# A nanobody against a retrotransposon Copia-like N-terminal domain-containing protein

Target, from Pentapetalae: MVLVSKVLEGDNYSTWSRAMRISLSAKNKIGFVTVSIKPPSSTDDSFPLWQRCNDMVISWLLNSIHLNIASSVIYVETATEIWADLQERFSQGTIQEFIKSSETLWNMSRGNN

Starting nanobody, numbered sequentially along the chain: DVQLVESGGGLVQAGGSLGLSCAASGTIDSNSVMGWYRQAPGKQREMVATSINERYLRYADSAKGRFTISRDNAKNTVYLQMNSLKPEDTAVYYCNYVYDDDDGYLQDYWGQGTQVTVSS

A model of the two together, with the target as the first chain:
């Protein structure tokens, strides 16, 4: 199942993250990407169910991002860590792309590209 | 509802191999988490291997290098190939299926279990 209409491609983080938050909230899973649901101890009786829920959210996240991006985030074991990594990498990248777009517009106003 | 039917358990000598399968009746979401757990007498049920989706797999340390989980979504089936079996692998092996329903509640389905006995 794909929770968003357009996968994360690097330049659409703001739109992607808003759509993904809405979908996760509708499934009562937003807490797995915020800090509100914390993993129990690995020896706790509740850990196996938490791990399966966490793995389900990981599956949805991996299917909502471009394959090239997905290969760079498979090293972490929690949905929270994936979400934080994407936010750090692509919310700043979105800012950088906005700056580059402004530079492109400035260059176009000077009559070249 | 999903019903899970395990097969392939039995008695095997140490060093041998055994293949387990778990067929699910009903519709399986390709994004669903499926896996194998085991429980030895007097011990807690423990994860052996989990398929998060077709590409991402998780193994317990005790299974790494010896066990391989795979799945065939067309047949709604998950497999566990167990090689280099040891007496400490003796347990009831359970198939698990995790599905998110339309209301956002997690459905956690278990098979009846299949006995694996590894003799020395």
């Amino acid at each position: 199942m794909v929770l968003v209409s357009k996968v994360l491609e690097g330049d659409n983080y703001s739109t992607w993250s808003r759509a993904m938050r809405i979908s996760l909230s509708a499934k009562n899973k937003i807490g797995f990407v915020t800090v509100s649901i914390k993993p129990p101890s690995s020896t706790d009786d509740s850990f196996p169910l938490w791990q399966r829920c966490n793995d389900m959210v990981i599956s949805w996240l991996l299917n909502s991002i471009h394959l090239n991006i997905a290969s760079s985030v498979i090293y972490v074991e929690t949905a929270t860590e994936i979400w934080a990594d994407l936010q750090e990498r692509f919310s700043q990248g979105t800012i950088q792309e906005f700056i580059k777009s402004s530079e492109t517009l400035w260059n176009m106003s000077r009559g070249n590209n | 509802d999903v019903q899970l039917v395990e097969s392939g358990g039995g008695l095997v000598q140490a060093g041998g191999s055994l293949g387990l399968s778990c067929a699910a009746s009903g519709t399986i979401d390709s994004n669903s988490v499926m896996g194998w757990y085991r429980q030895a007498p007097g011990k807690q049920r423990e994860m052996v291997a989990t398929s998060i989706n077709e590409r991402y797999l998780r193994y317990a340390d005790s299974a790494k290098g010896r066990f391989t989980i795979s799945r065939d979504n067309a047949k709604n089936t998950v497999y566990l190939q167990m090689n280099s079996l040891k007496p400490e692998d003796t347990a009831v092996y359970y198939c698990n299926y995790v599905y998110d329903d339309d209301d956002g509640y997690l459905q956690d389905y278990w098979g009846q279990g299949t006995q694996v006995t590894v003799s020395s």

All structures and outcomes here are computer predictions, with nothing measured in a lab.

1. What do S32L and V33T do in the binder's CDR1, where S32 grazes target M56 and V33 rests against target D55 and M56? The modelled interface deteriorates, and the starting design remains the running best. No reliable pose emerges, so contacts cannot explain the loss.

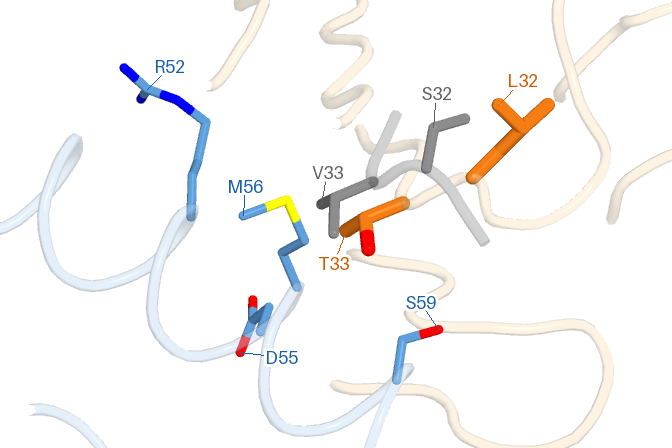
S32L and V33T near target D55 and M56, with old side chains gray, new ones orange and target residues blue. Each close-up shows one of several predicted models, with close polar atoms joined by dashes; some don't hold up in repeat predictions, and the text doesn't count them.

2. How do D29E in CDR1 and Y56T in CDR2 fare, given that D29 brushes target M1 and Y56 lies against target L62 and I74? Predicted affinity is about the same, and neither is kept. Both new residues have the old neighbors, so this design seems able to manage without a ring at 56.

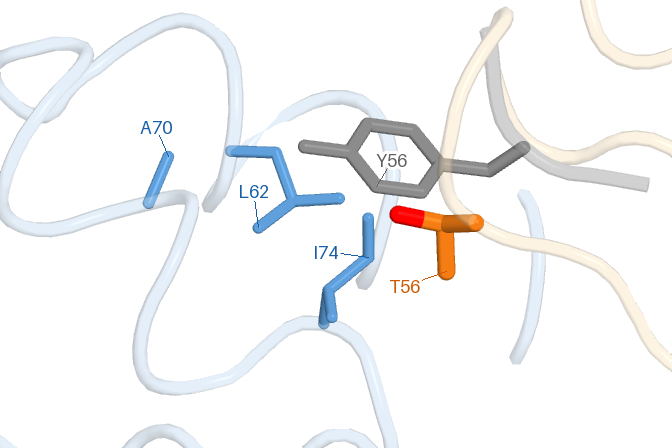
Y56T beside target L62, A70 and I74.

3. What comes of combining N31H, I52W, Y56F and L106V? N31 hydrogen-bonds to target M1, S59 and N63, and I52 sits on target D55, I58 and S59. Y56 touches target L62 and I74, and CDR3's L106 touches target C53. This candidate outperforms in silico and becomes the running best. W52 adds a hydrogen bond to target D55 and reaches L62 and I74, while F56 extends to target L67, A70 and S71. H31 bonds to target S59 and N63 through its backbone, and V106 adds target M56. Fuller aromatic coverage of a largely nonpolar helical surface probably helps, though no replacement is tested alone.

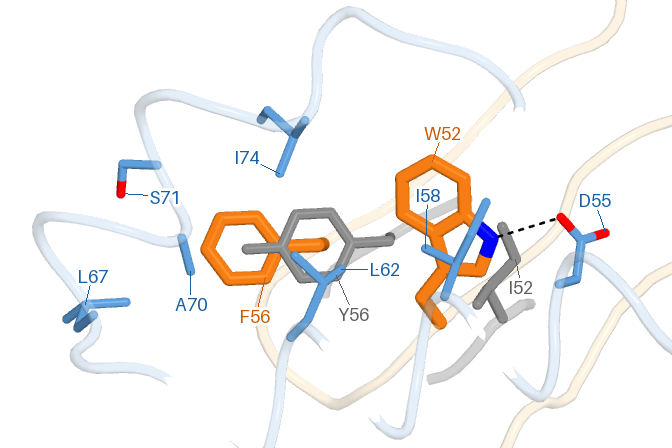
I52W and Y56F among target D55, I58, L62, L67 and I74.

4. What happens with D29S, when binder D29 hydrogen-bonds to the backbone of target M1? Predicted affinity is far lower, so candidate 3 stays. The model finds no dependable pose, leaving it unclear whether that bond is the reason.

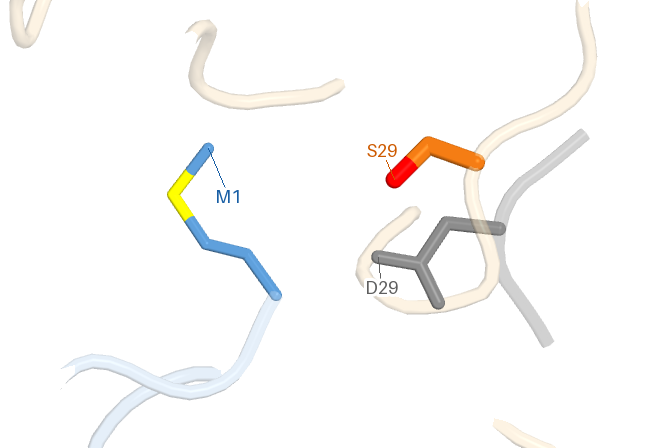
D29S near target M1, with the variant laid onto the earlier design's pose.

5. Where do V33A, R55Y, N96S and Y105K lead? V33 contacts target D55, CDR2's R55 contacts target L67, and in CDR3, N96 grazes target R52 while Y105 has no steady partner. The set is computed to be favorable and forms the new running best. A33, Y55 and K105 repeat their predecessors' contact patterns, but S96 and the backbone of binder Y109 now hydrogen-bond to target R52. Better pairing of that arginine may contribute, although the credit cannot be divided.

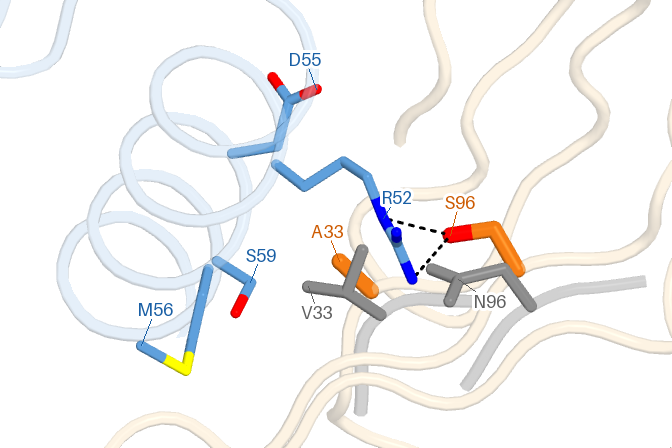
V33A and N96S near target R52, D55 and M56.

6. What is the effect of Y55R, R58A, S96G and D103N? Y55 leans on target L67, CDR2's R58 forms salt bridges with target D55 and E77, S96 bonds to target R52, and D103 has no steady contact. The candidate is expected to be a much weaker binder and is dropped. It has no trustworthy pose, but removing charge pairs and a hydroxyl together is a plausible cause.

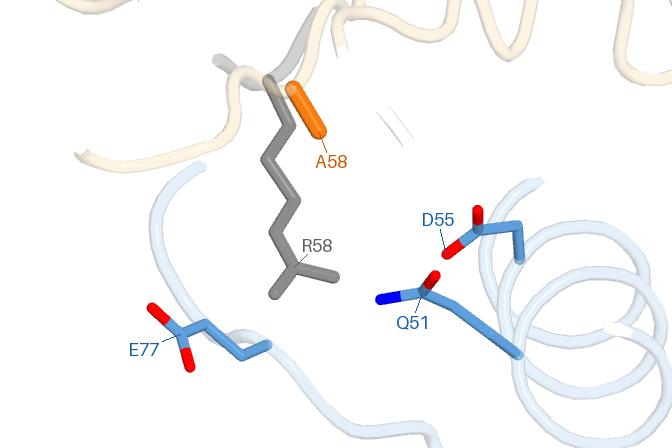
R58A near target Q51, D55 and E77.

7. And what of Y55R and R58N with V98Y and G104Q? Besides the Y55 and R58 contacts just described, CDR3's V98 rests on target R52 and M56, and G104's backbone bonds to target K29. The modelled interface deteriorates sharply, leaving candidate 5 in place. Again no pose is reliable. Losing R58 is a suspect in both candidates, but they also share Y55R.

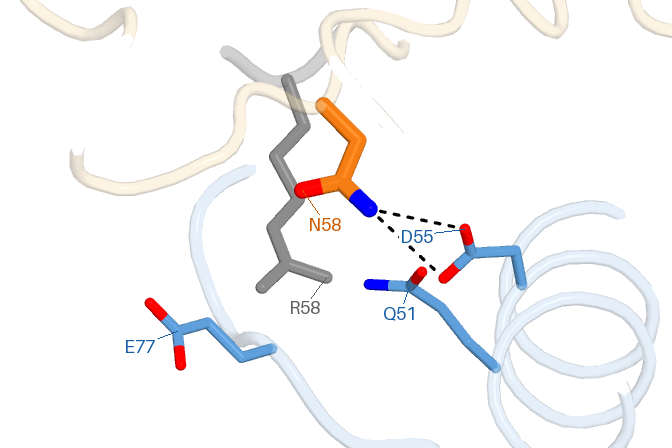
R58N near target Q51, D55 and E77.

8. What does G104S do alone, at the glycine whose backbone bonds to target K29? The effect is computed to be neutral, and it is not adopted. S104 touches target K27, perhaps offsetting the loss of the K29 bond and of binder R58's salt bridge to target D55.

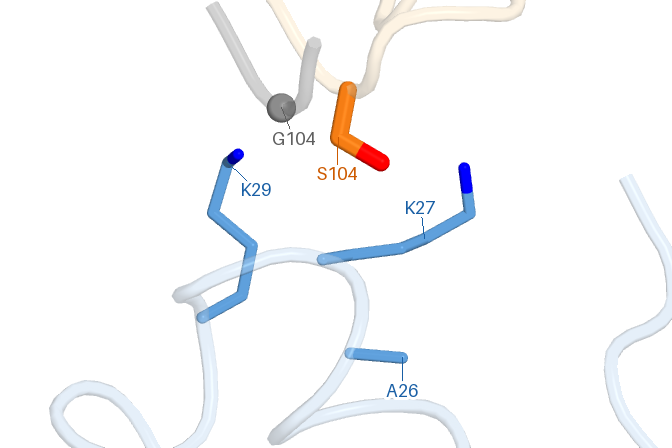
G104S beside target A26, K27 and K29.

9. How does D29S fare with Y99L, where D29 bonds to target M1 and CDR3's Y99 skims target M56? The pair performs about as well as candidate 5 in silico and is set aside. Both new residues touch those partners only lightly. Backbone bonds from binder H31 and W52 to target S59 may compensate for those lost to target M1 and R52.

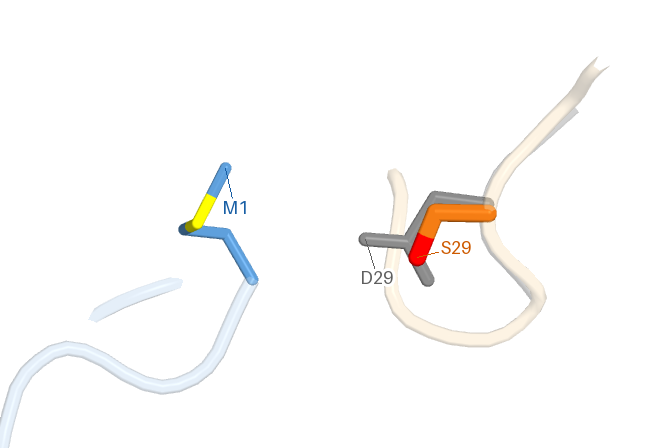
D29S near target M1.

10. What follows from N53Y, at a CDR2 asparagine that hydrogen-bonds to target N63? Predicted affinity is much lower, and the running best stands. Y53 finds no steady partner, and CDR1 loses bonds to target M1 and N63. A compact amide likely fits here in a way a bulky ring cannot.

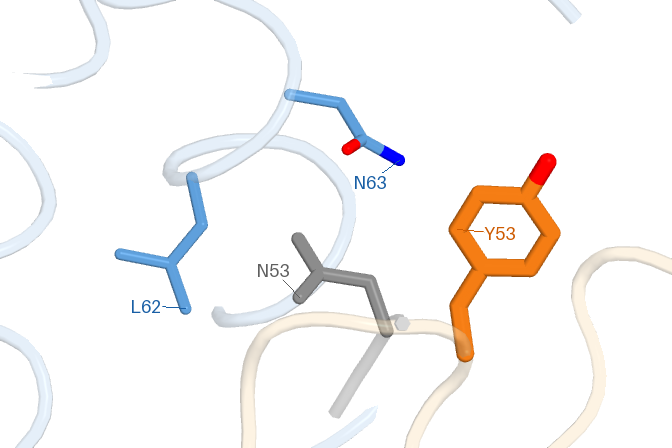
N53Y near target L62 and N63.

11. How do A33V, W52Y, F56I and S96N act together? A33 touches target D55, W52 and F56 cover the target surface from D55 to I74, and S96 bonds to target R52. The candidate underperforms badly in silico and is discarded. N96 still bonds to target R52 and V33 makes only glancing contacts. Y52 retains just target S59, and I56 shifts to target I58, S59 and L62. Uncovering the nonpolar patch probably accounts for much of the loss.

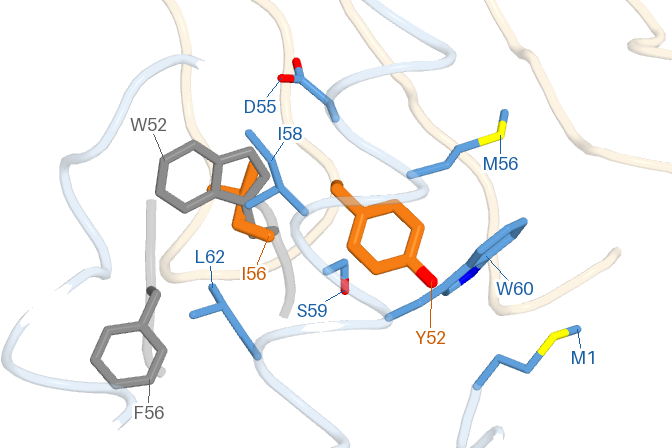
W52Y and F56I near target D55, I58, S59 and L62.

12. What about F56M alone, at the ring lying across target L62, L67, A70, S71 and I74? It is computed to be strongly unfavorable and is not kept. M56 of the binder merely grazes target D55 and S59, and CDR1 loses bonds. Threonine was tolerated in the starting design, so the ring's value may depend on the surrounding replacements.

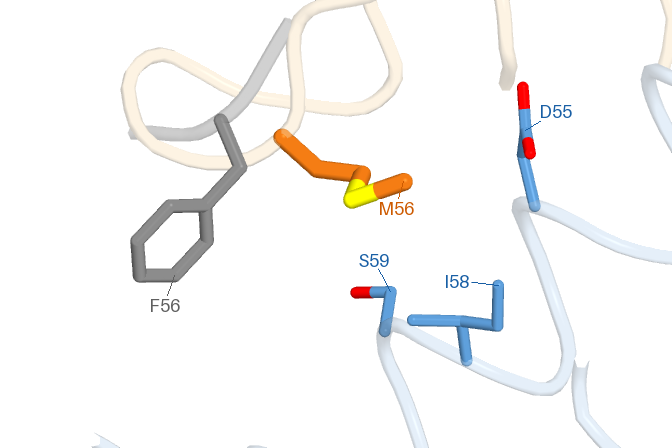
F56M near target D55, I58 and S59, with the old binder laid onto the new pose.

13. What results from H31N, A33V, W52L and S96N? H31's backbone bonds to target N63, A33 and W52 meet target D55, W52 also spans the nonpolar patch, and S96 bonds to target R52. A far weaker binder is expected, so candidate 5 holds. N31 and V33 stay in contact, but L52 keeps only target I58 and S59, and N96 hardly reaches target R52. The reduced contacts at binder 52 and 96 are likely contributors.

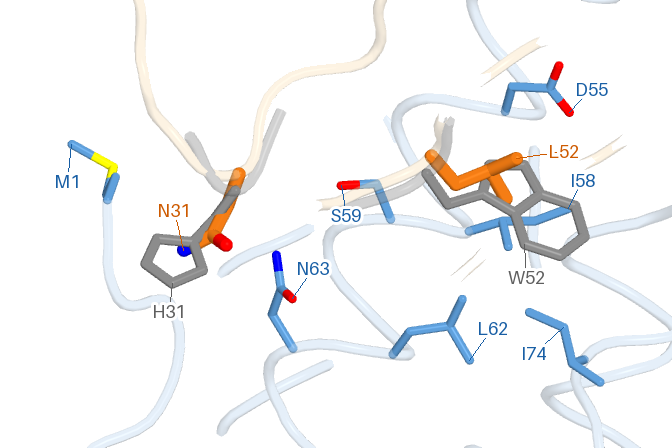
W52L and H31N near target D55, I58, S59 and N63.

14. What does D29S do by itself in candidate 5, where D29 bonds to target M1's backbone? The modelled interface holds about level, and the running best is unchanged. S29 only brushes target M1, while binder H31 gains a backbone bond to target S59. The M1 bond seems dispensable in this setting.

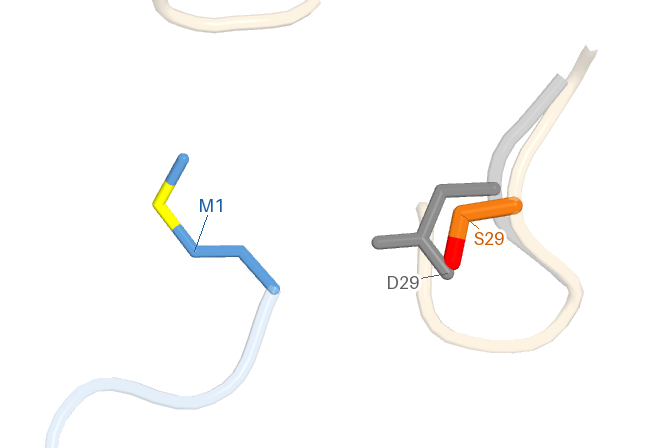
D29S beside target M1.

15. How does L57G combine with G104S, when CDR2's L57 has no steady contact and G104's backbone bonds to target K29? The modelled interface improves, and both are carried forward. S104 now touches target K27 while keeping the K29 bond, and G57 has no steady partner. Since G104S alone was neutral, glycine may help indirectly by letting CDR2 adjust.

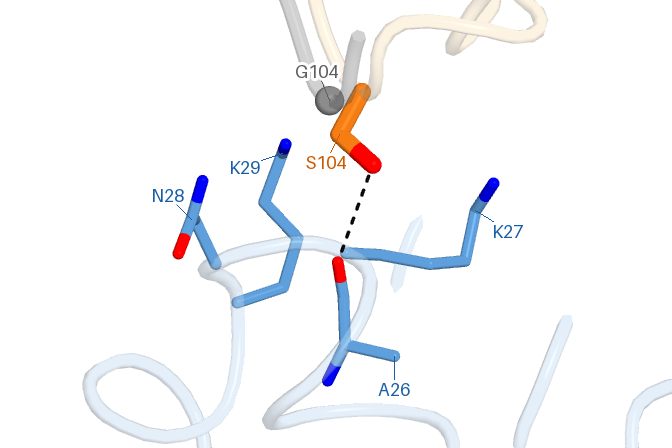
G104S beside target K27, N28 and K29.

16. What does D29S do in candidate 15, where D29 both touches and bonds to target M1? Predicted affinity is higher, making this the running best. S29 has no steady contact, but binder S30's backbone bonds to target N63, and H31 trades its N63 bond for contact and a backbone bond with target W60. CDR1 appears to resettle, in a way that depends on the rest of the binder.

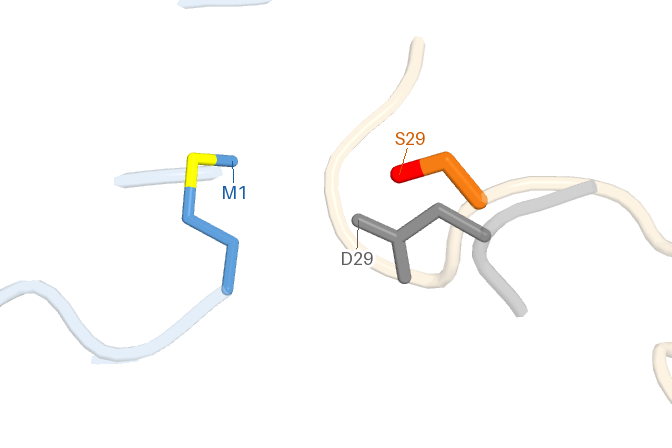
D29S relative to target M1.

17. What happens on restoring starting residues with H31N, W52I, S96N and S104G? H31 contacts target M1, W60 and N63, W52 covers the patch and bonds to target D55, S96 bonds to target R52, and S104 meets target K27 and K29. The set is computed to be highly unfavorable, and candidate 16 remains. N31 is well connected and I52 keeps tryptophan's neighbors, but the hydrogen bonds from binder 52 to target D55 and from 96 to target R52 vanish, as does 104's contact with target K27. These losses may add up.

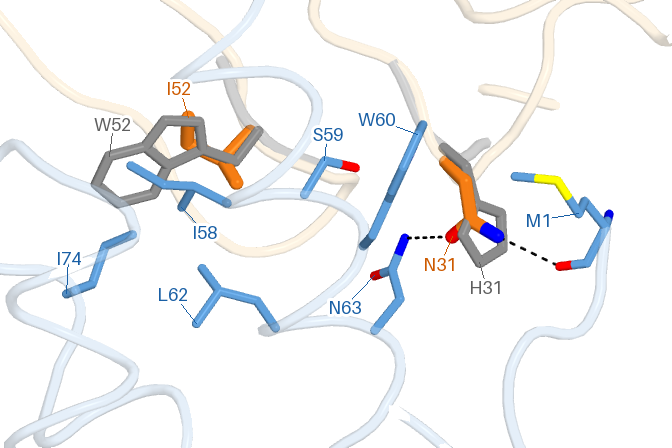
W52I and H31N near target I58, S59, W60 and N63.

18. What do S32Y and A33K do, where S32's backbone bonds to target S59 and A33 nestles against target D55 and M56? The candidate underperforms by a wide margin in silico and is dropped. With no credible pose, crowding against the target helix is only a guess.

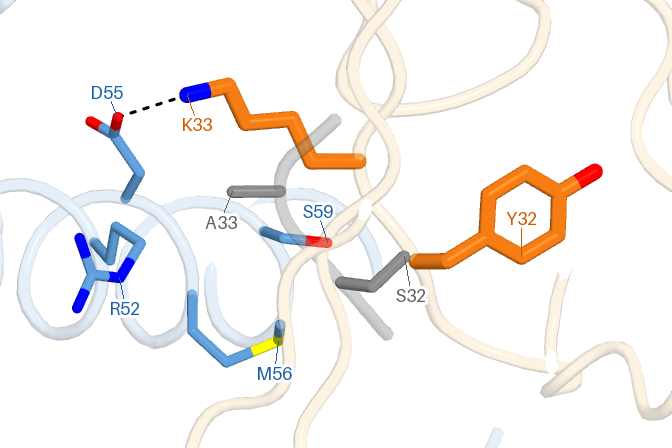
S32Y and A33K near target D55, M56 and S59.

The overall best is candidate 16, with a confidently modelled interface and much higher predicted affinity than the start: DVQLVESGGGLVQAGGSLGLSCAASGTISSHSAMGWYRQAPGKQREMVATSWNEYFGRYADSAKGRFTISRDNAKNTVYLQMNSLKPEDTAVYYCSYVYDDDDSKVQDYWGQGTQVTVSS

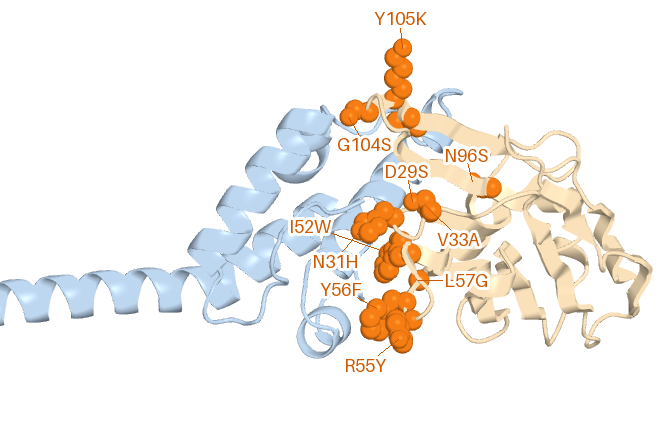
The final complex, with the target pale blue, the binder pale orange and side chains that differ from the start as orange spheres.

The predictions favor aromatic cover for the target's nonpolar patch. Binder W52 spans target I58, L62 and I74 while hydrogen-bonding to D55, and binder F56 extends over target L67 and A70. Around them, polar partners are preferred: binder N53 for target N63, binder R58 for target D55, and binder S96 and D108 for target R52. Binder D100 and S104 meet target K29 and K27, and H31 lies against target W60. Small residues appear to suit binder 32 and 33, while serine at 29 and the G57/S104 pair help in the settings where they were kept.

The predictions argue most directly against tyrosine at binder 53 and against methionine at 56 once W52 is present. They also caution against bulk at 32 and 33 and against giving up W52, R58 or S96, though that evidence comes from combined replacements.